# Fitting a minibinder to an HTH cro/C1-type domain-containing protein

The surface covered on the target, an HTH cro/C1-type domain-containing protein, has two parts: an extended N-terminal segment bearing a tryptophan, and a helical face where hydrophobic side chains lie among acidic ones. An 84-residue minibinder pairs its third strand with the segment and lays its second helix across the face.

Target sequence: MAIKTERWDAAEFLNDEEDIRLYLEAAFEDGEPAIIRAALNDVARARGMTALAKETGLSREALYKALGENGNPTLDTLVKLTRALGVRLSIAA

Starting binder: NSSPYKILGIFTDKKGEKILVLVDKEGNQLRITYDPNDPEEKKKVEKIIEEIEKEANEEYSEEAIKKFKAFMKFQKKRKKAKQQ

Co-folded model of the target and the binder:
Amino acid sequence: MAIKTERWDAAEFLNDEEDIRLYLEAAFEDGEPAIIRAALNDVARARGMTALAKETGLSREALYKALGENGNPTLDTLVKLTRALGVRLSIAA
Amino acid sequence: NSSPYKILGIFTDKKGEKILVLVDKEGNQLRITYDPNDPEEKKKVEKIIEEIEKEANEEYSEEAIKKFKAFMKFQKKRKKAKQQ
Repeated sequence: MAIKTERWDAAEFLNDEEDIRLYLEAAFEDGEPAIIRAALNDVARARGMTALAKETGLSREALYKALGENGNPTLDTLVKLTRALGVRLSIAA
Repeated sequence: NSSPYKILGIFTDKKGEKILVLVDKEGNQLRITYDPNDPEEKKKVEKIIEEIEKEANEEYSEEAIKKFKAFMKFQKKRKKAKQQ
């Protein structure tokens, strides 16, 4: 039995909405903006880019650019994304 | 100096299989899935880990390391949630 090497993609290990919430929570707690953006990218791909674009009112192209390697999503985009993902941004003490 | 990889970590998936996560010097992230109850697979992966860990510690993609740390934090949160 040969050991198989595959590309690592965290999105493949996000199975339900609770996983998504916990993953985003972890990313926001300690993550720099790039880490938060990467986590949002993973979550968006796990949920489905087409479905998420429809729900947020953003084009798929806009989502890909905002969450891509060099993306810098606006505050408006971030709020729309988190709301569509079933989470809310809040400030913790 | 024959291993081009750094181990980011290891976790157990939903099916009970082990996932070894690696990054190469180019920043590509890879995984190896194995059954810890299959002695042949376990031995092969343990040898791979041993060979990688013999290399000098070098800094690899900082972003990959930080992102995987966030993923492991999520895994810990998920484990606690399953404990009710």

Whether a swap helps, harms or preserves binding is judged by computation, and the structures too are computed, not measured. Each mutant is made from the current lead, initially the starting binder.

## The sheet and helix around target W8

The first mutant is V21A+R31N+K67Q. Binder V21 touches target W8, while binder K67 meets target A38 and pairs with D42. Binder R31 makes a backbone hydrogen bond to target E6, lies against W8 and F13, and forms salt bridges with E6 and E12. The swaps yield a binder predicted to grip less firmly than the current lead. No reliable pose emerges, so lost packing and charge pairing are only plausible causes.

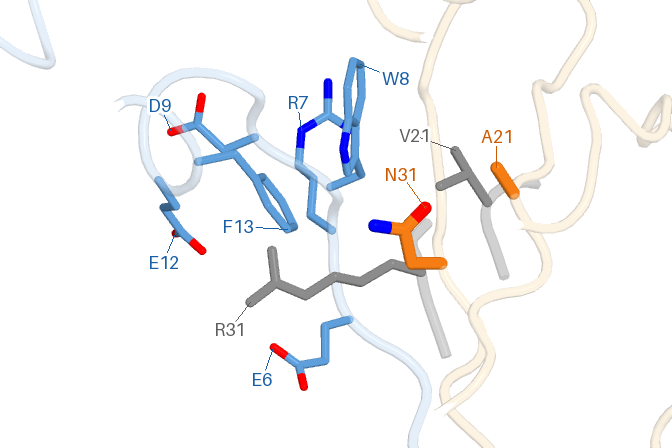
R31N and V21A near target E6, R7, W8, E12 and F13, with old side chains gray, new ones orange and target residues blue. The close-ups each come from a single predicted structure, whose polar contacts are dashed; some don't hold up in repeat predictions, and the text doesn't count them.

In E63S+F71I, binder E63 starts out grazing target A34, I35 and R37, and binder F71 sits among target W8, A10, F13 and Y23. The prediction is a regression from the current lead. The complex cannot be modelled with confidence, but isoleucine may fill the ring's space poorly.

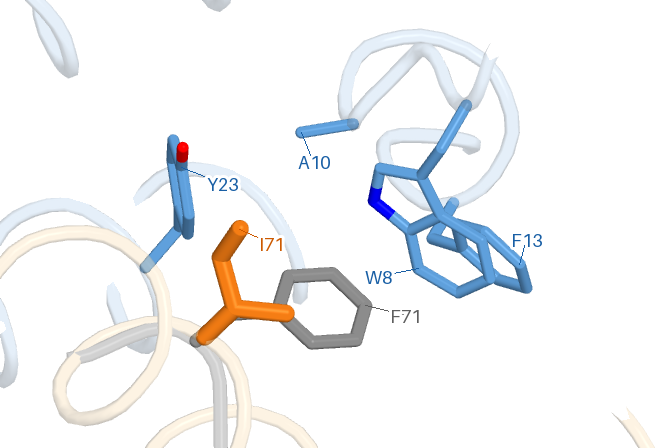
F71I with target W8, A10, F13 and Y23.

F11K+R31Y replaces two binder residues that both rest on target W8 and F13. The predicted direction of binding is downward. The pose is uncertain; a charge beside the aromatic patch and the loss of arginine's salt bridges could each contribute.

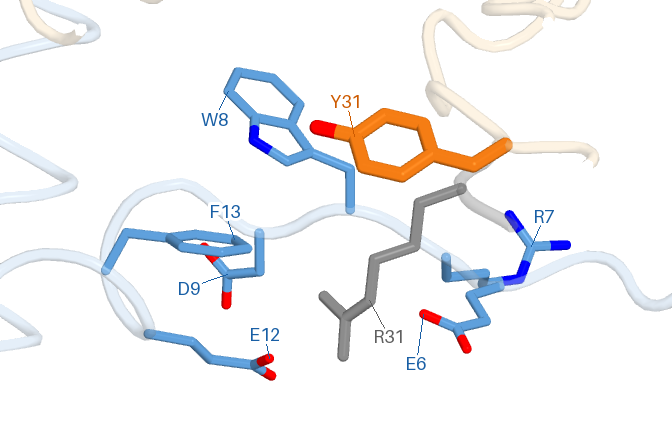
R31Y with target E6, R7, W8, E12 and F13.

R31L+R78V exchanges two binder arginines, the first paired with target E6 and E12, the second with target D19. The computed verdict is detrimental. No dependable structure results, though neither new side chain could complement those acids.

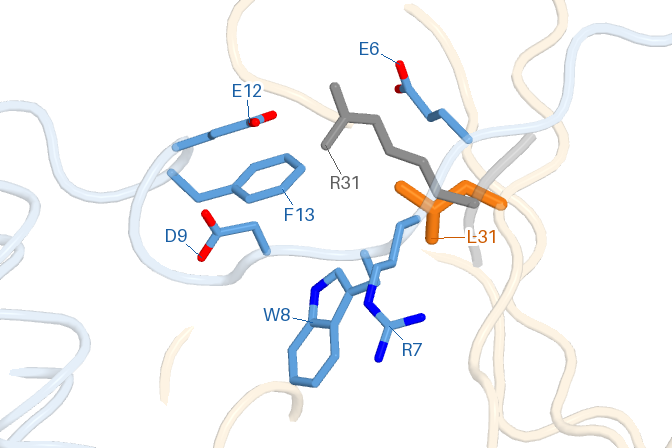
R31L with target E6, R7, W8, E12 and F13.

F11I+K14Q+E63D alters binder F11, on target W8 and F13; binder K14, on target N15; and the peripheral binder E63. Carrying these swaps, the modelled complex appears about as stable as the current lead, which remains the starting binder. Isoleucine keeps target W8 but loses F13, glutamine finds no lasting partner, and aspartate skims target I35. A hydrophobic side chain at binder position 11 may suffice without a ring.

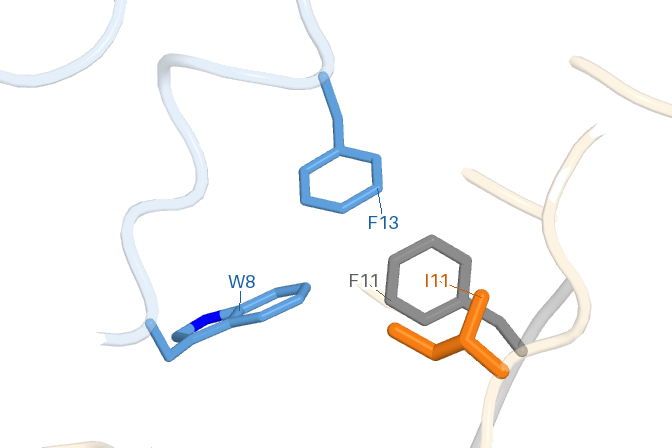
F11I with target W8 and F13.

## The target's N-terminus and acidic rim

In K44E+K66R, binder K44 initially touches target I3 and hydrogen-bonds to the M1 backbone, while binder K66 touches target I35 and pairs with E32. The resulting binder is predicted to grip more firmly and becomes the current lead. Binder E44 keeps only the contact with target I3, whereas binder R66 retains target I35 and bridges both D30 and E32. Arginine's broad guanidinium group suits neighboring acids, although this mutant does not separate the two swaps.

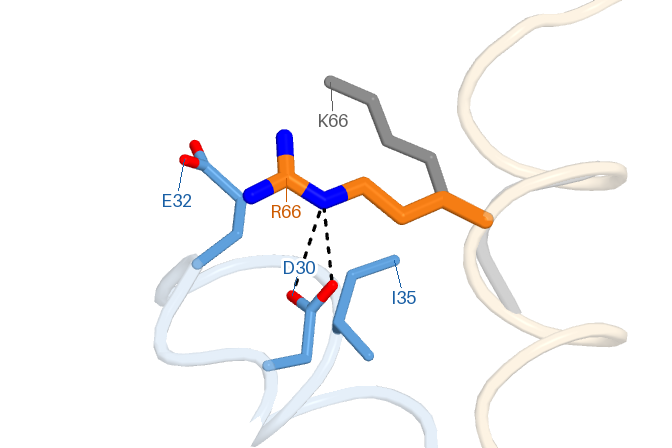
K66R with target D30, E32 and I35.

L30K+E63Q changes two lightly engaged residues: in this lead, binder L30 brushes target E6, R7 and W8, and binder E63 brushes target A34, I35 and R37. Predicted binding regresses from the current lead. Both replacements remain marginal, and binder T33 loses a backbone hydrogen bond to target K4. Lysine near target R7 may unsettle the strand pairing.

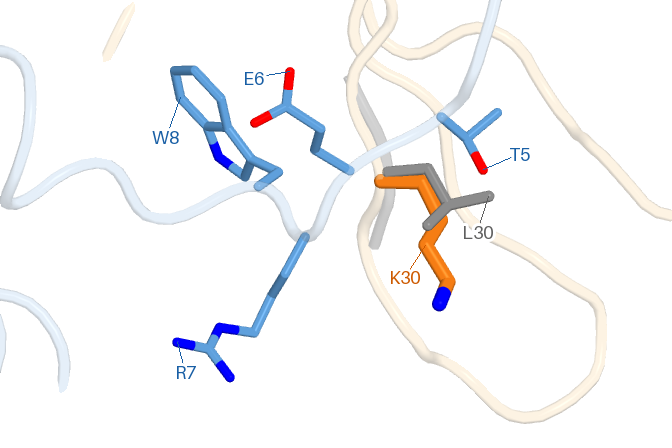
L30K with target T5, E6, R7 and W8.

I32N replaces a third-strand binder residue nestled against target I3 and T5. Predicted binding moves sharply downward. No trustworthy pose is found, but a polar amide probably cannot supply the hydrophobic packing that holds the target's N-terminus.

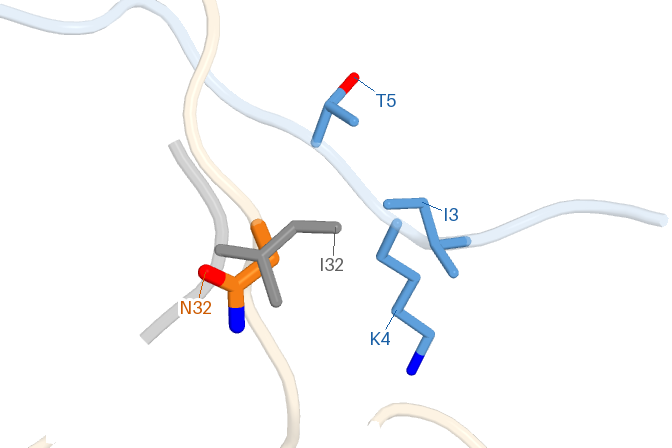
I32N with target I3, K4 and T5.

R66N exchanges the binder arginine that spans target D30, E32 and I35. The computation judges it detrimental. Asparagine still touches target I35 but makes neither salt bridge, suggesting that reach and positive charge matter here.

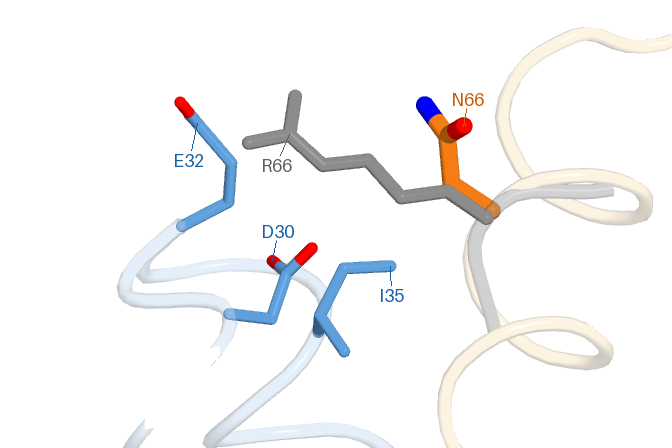
R66N with target D30, E32 and I35.

## The aromatic patch and its borders

Q29E+R31K+F71W surrounds target W8. Binder Q29 touches it and pairs with its backbone, binder R31 lies across it while bridging target E6 and E12, and binder F71 meets it from the helix. With these swaps, the modelled complex appears more stable, and all are carried forward. Binder E29 and K31 preserve the old contacts, with the lysine adding a hydrogen bond to the target R7 backbone. Binder W71 additionally reaches target L14. Elsewhere, binder D13 gains target F13 and binder T33 loses its bond to target K4. Fuller packing by the larger ring and the new hydrogen bond are both possible reasons.

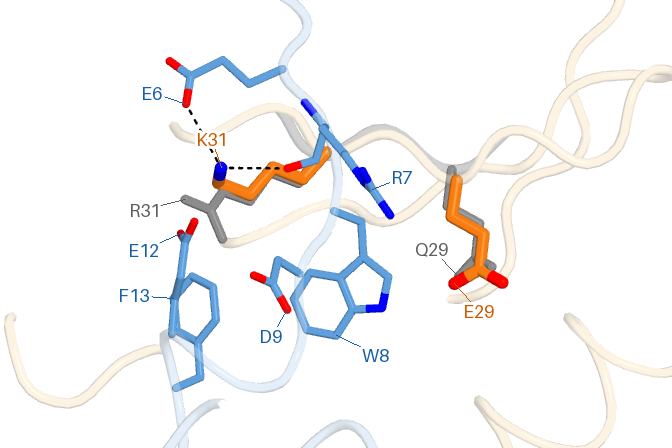
R31K and Q29E with target E6, R7, W8, E12 and F13.

L22F+I65V changes two binder residues with no persistent target contact. It yields a binder expected to hold more firmly, which becomes the current lead. Binder F22 now reaches target T5, binder V65 stays out of contact, and binder K31 loses its salt bridge to target E6. The ring may extend the sheet's packing surface, though an indirect effect of valine cannot be excluded.

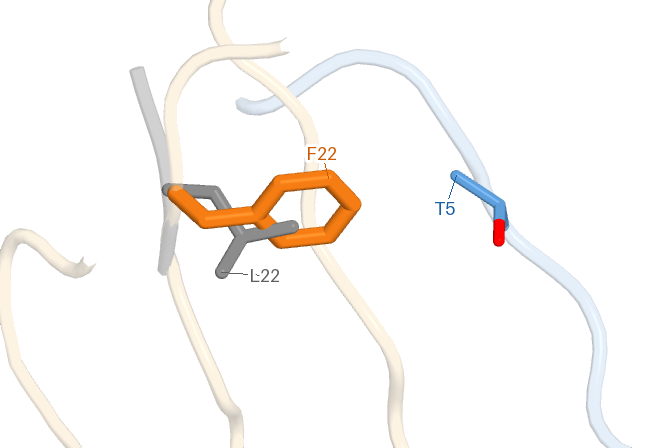
L22F with target T5.

In I19F+R78W, binder I19 begins on target F13, while binder R78 bonds to that residue's backbone and pairs with target D19. The prediction is a large regression. Binder F19 only grazes target W8. Binder W78 touches target F13 and L22 and hydrogen-bonds to D19, and binder K14 leaves target N15 for a salt bridge with D19. These contacts apparently cannot replace the original packing and charge pair.

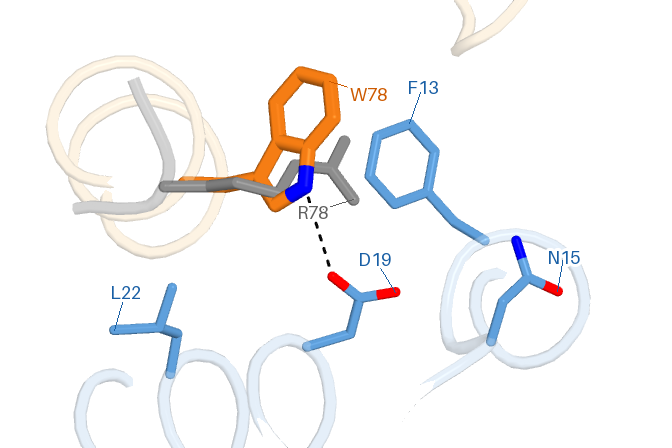
R78W with target F13, N15, D19 and L22.

## Binder loops beside the interface

N37E alters a binder loop residue that has no steady partner on the target. Predicted binding moves in neither direction, and the current lead stays. Glutamate also makes no lasting contact, which probably explains the tolerance.

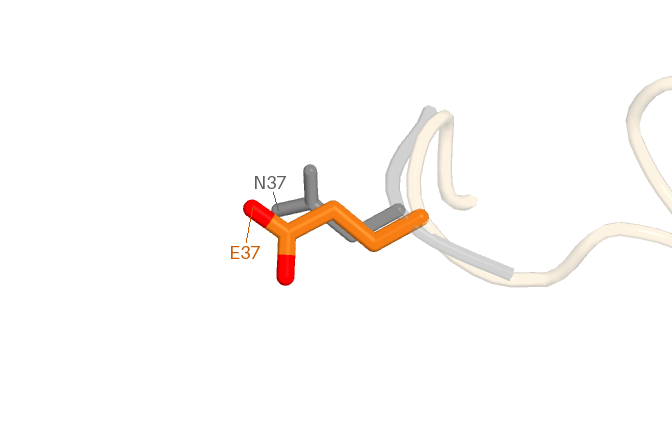
N37E, with no target residue close enough to draw.

S61D alters another binder loop residue lacking a steady target contact. The computed verdict is beneficial, and the swap joins the current lead. Aspartate gains no partner, so contacts do not explain the result. It might stabilize the start of the binder's second helix.

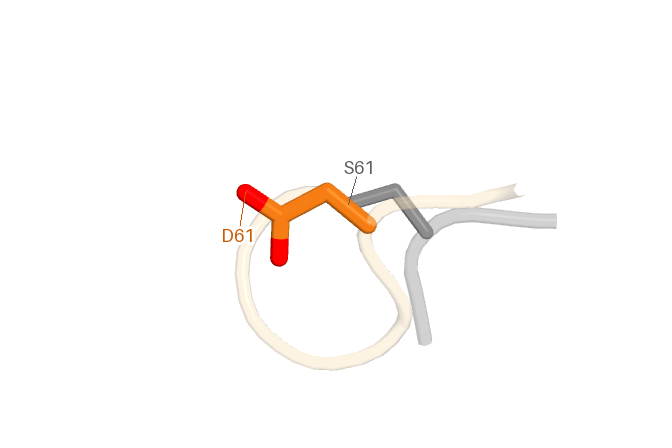
S61D, with no target residue close enough to draw.

## The sheet face and its pairing strand

V21A, now on its own, shortens a binder side chain that touches target W8. Carrying it, the modelled complex appears far less stable. Alanine loses that contact, binder F11 leaves target W8 and F13, and binder I19 leaves target F13. Instead, binder L8 meets target W8, and binder N28 and L30 meet target R7. Valine seems to seat the tryptophan so that the surrounding hydrophobic cluster can form.

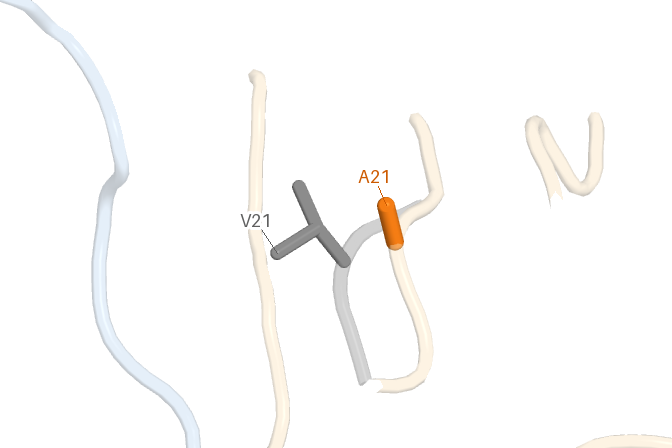
V21A, with the old binder laid onto the new pose and no target residue close enough to draw.

E29D shortens the binder residue that touches target W8 and pairs with its backbone. This binder is predicted to grip about as firmly, and the current lead is retained. Both contacts survive, presumably because a backbone hydrogen bond depends little on side-chain length.

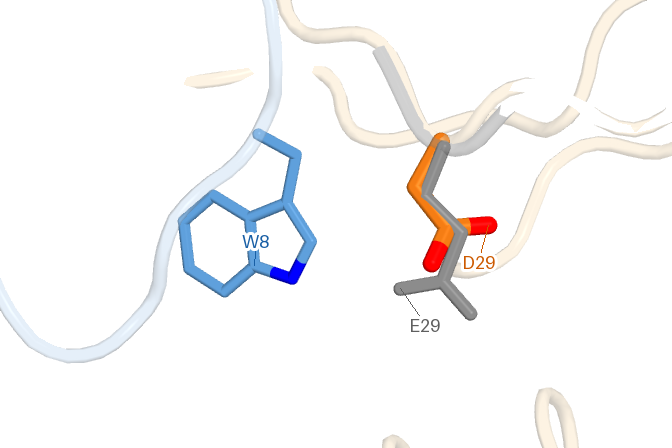
E29D with target W8.

K31F+W71F changes binder W71, which reaches target L14 from the aromatic patch, and binder K31, which lies on target E6, W8 and F13, bonds to the E6 and R7 backbones and pairs with E12. Computed binding falls back from the current lead. Binder F31 keeps the strand pairing and packing but loses the hydrogen bond to target R7 and the E12 bridge; binder F71 misses target L14. Either set of losses could be responsible.

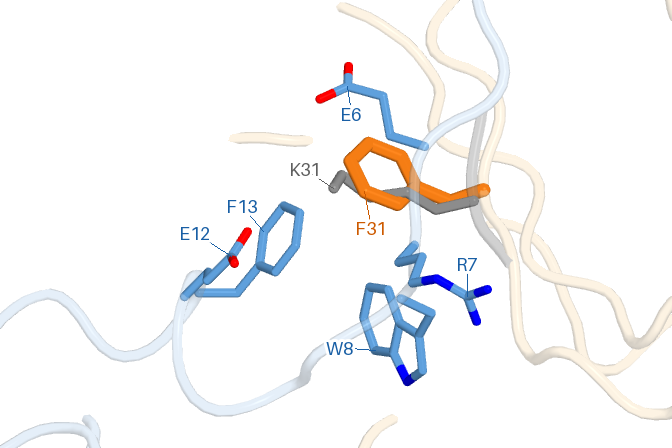
K31F with target E6, R7, W8, E12 and F13.

In F11D+L30V, binder F11 starts on target W8 and F13, and binder L30 on target T5. The predicted direction is steeply downward. Binder V30 touches target T5 and E6, but binder D11 disengages. Binder I19 also loses target F13, and binder K31 its links to target R7 and E12. A charge in the hydrophobic cluster is the likelier cause, consistent with the earlier lysine and isoleucine mutants, although none isolates binder position 11.

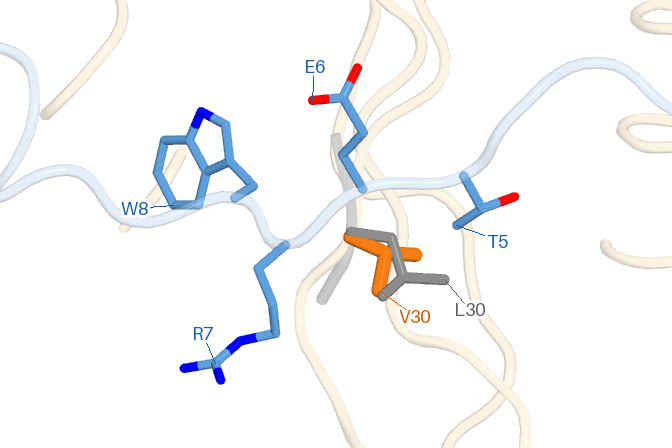
L30V with target T5, E6, R7 and W8.

E29I+K31N+A81K changes binder E29 and K31, paired with target W8 and E6 respectively, and binder A81, which skims target E18 and L22. The predicted effect is detrimental. Both backbone pairings persist, binder K81 remains marginal, and binder N28 gains a hydrogen bond to target R7. Binder N31, however, keeps its packing only on target W8 and loses the R7 and E12 links, suggesting that a short, neutral side chain is inadequate here.

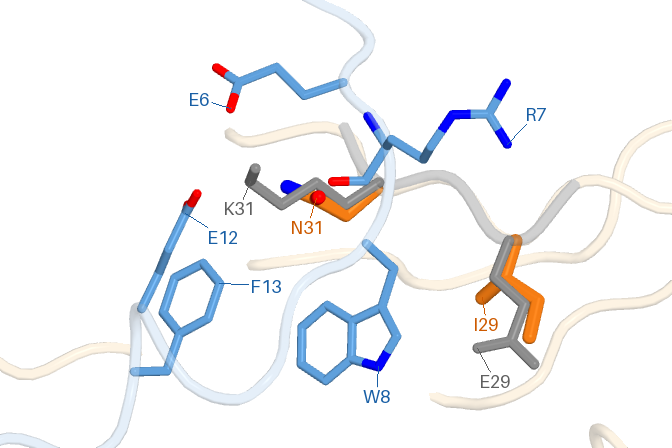
K31N and E29I with target E6, R7, W8, E12 and F13.

## The interface as a whole

The best design is the lead established by S61D. It carries L22F+Q29E+R31K+K44E+S61D+I65V+K66R+F71W, has a confidently modelled interface, and is predicted to bind far better than the starting binder.

Final binder: NSSPYKILGIFTDKKGEKILVFVDKEGNELKITYDPNDPEEKKEVEKIIEEIEKEANEEYDEEAVRKFKAWMKFQKKRKKAKQQ

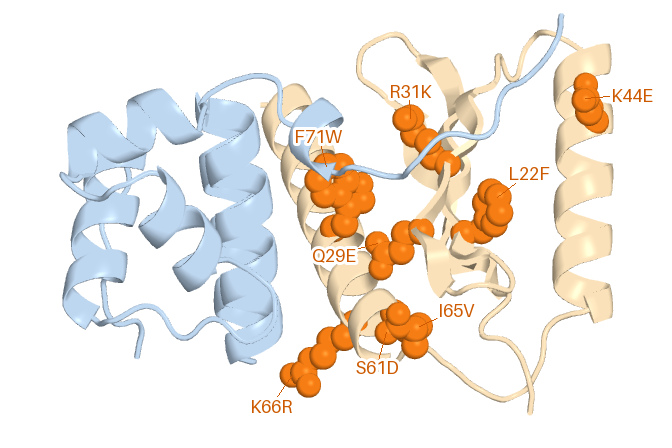
The final complex, with the target pale blue, the binder pale orange and side chains that differ from the start as orange spheres.

The predictions favor a hydrophobic enclosure for target W8 and F13. On the binder, this means valine at 21, phenylalanine or isoleucine at 11, isoleucine at 19 and a large aromatic, probably tryptophan, at 71. Binder I32 covers target I3 and T5, with binder F22 alongside. Binder positions 29 and 31 supply backbone pairing; the first accepts either acid, while the second appears to need a long, positive side chain that can cross the rings and reach target E12.

Along the helical face, the predictions favor arginine at binder position 66 for target D30 and E32 and, less certainly, at binder position 78 for target D19. The clearest things to avoid in the binder are shrinking V21, making I32 polar and removing the reach and charge of R66. The combined swaps also argue against a charge at position 11 and against neutral residues at 31 and 78.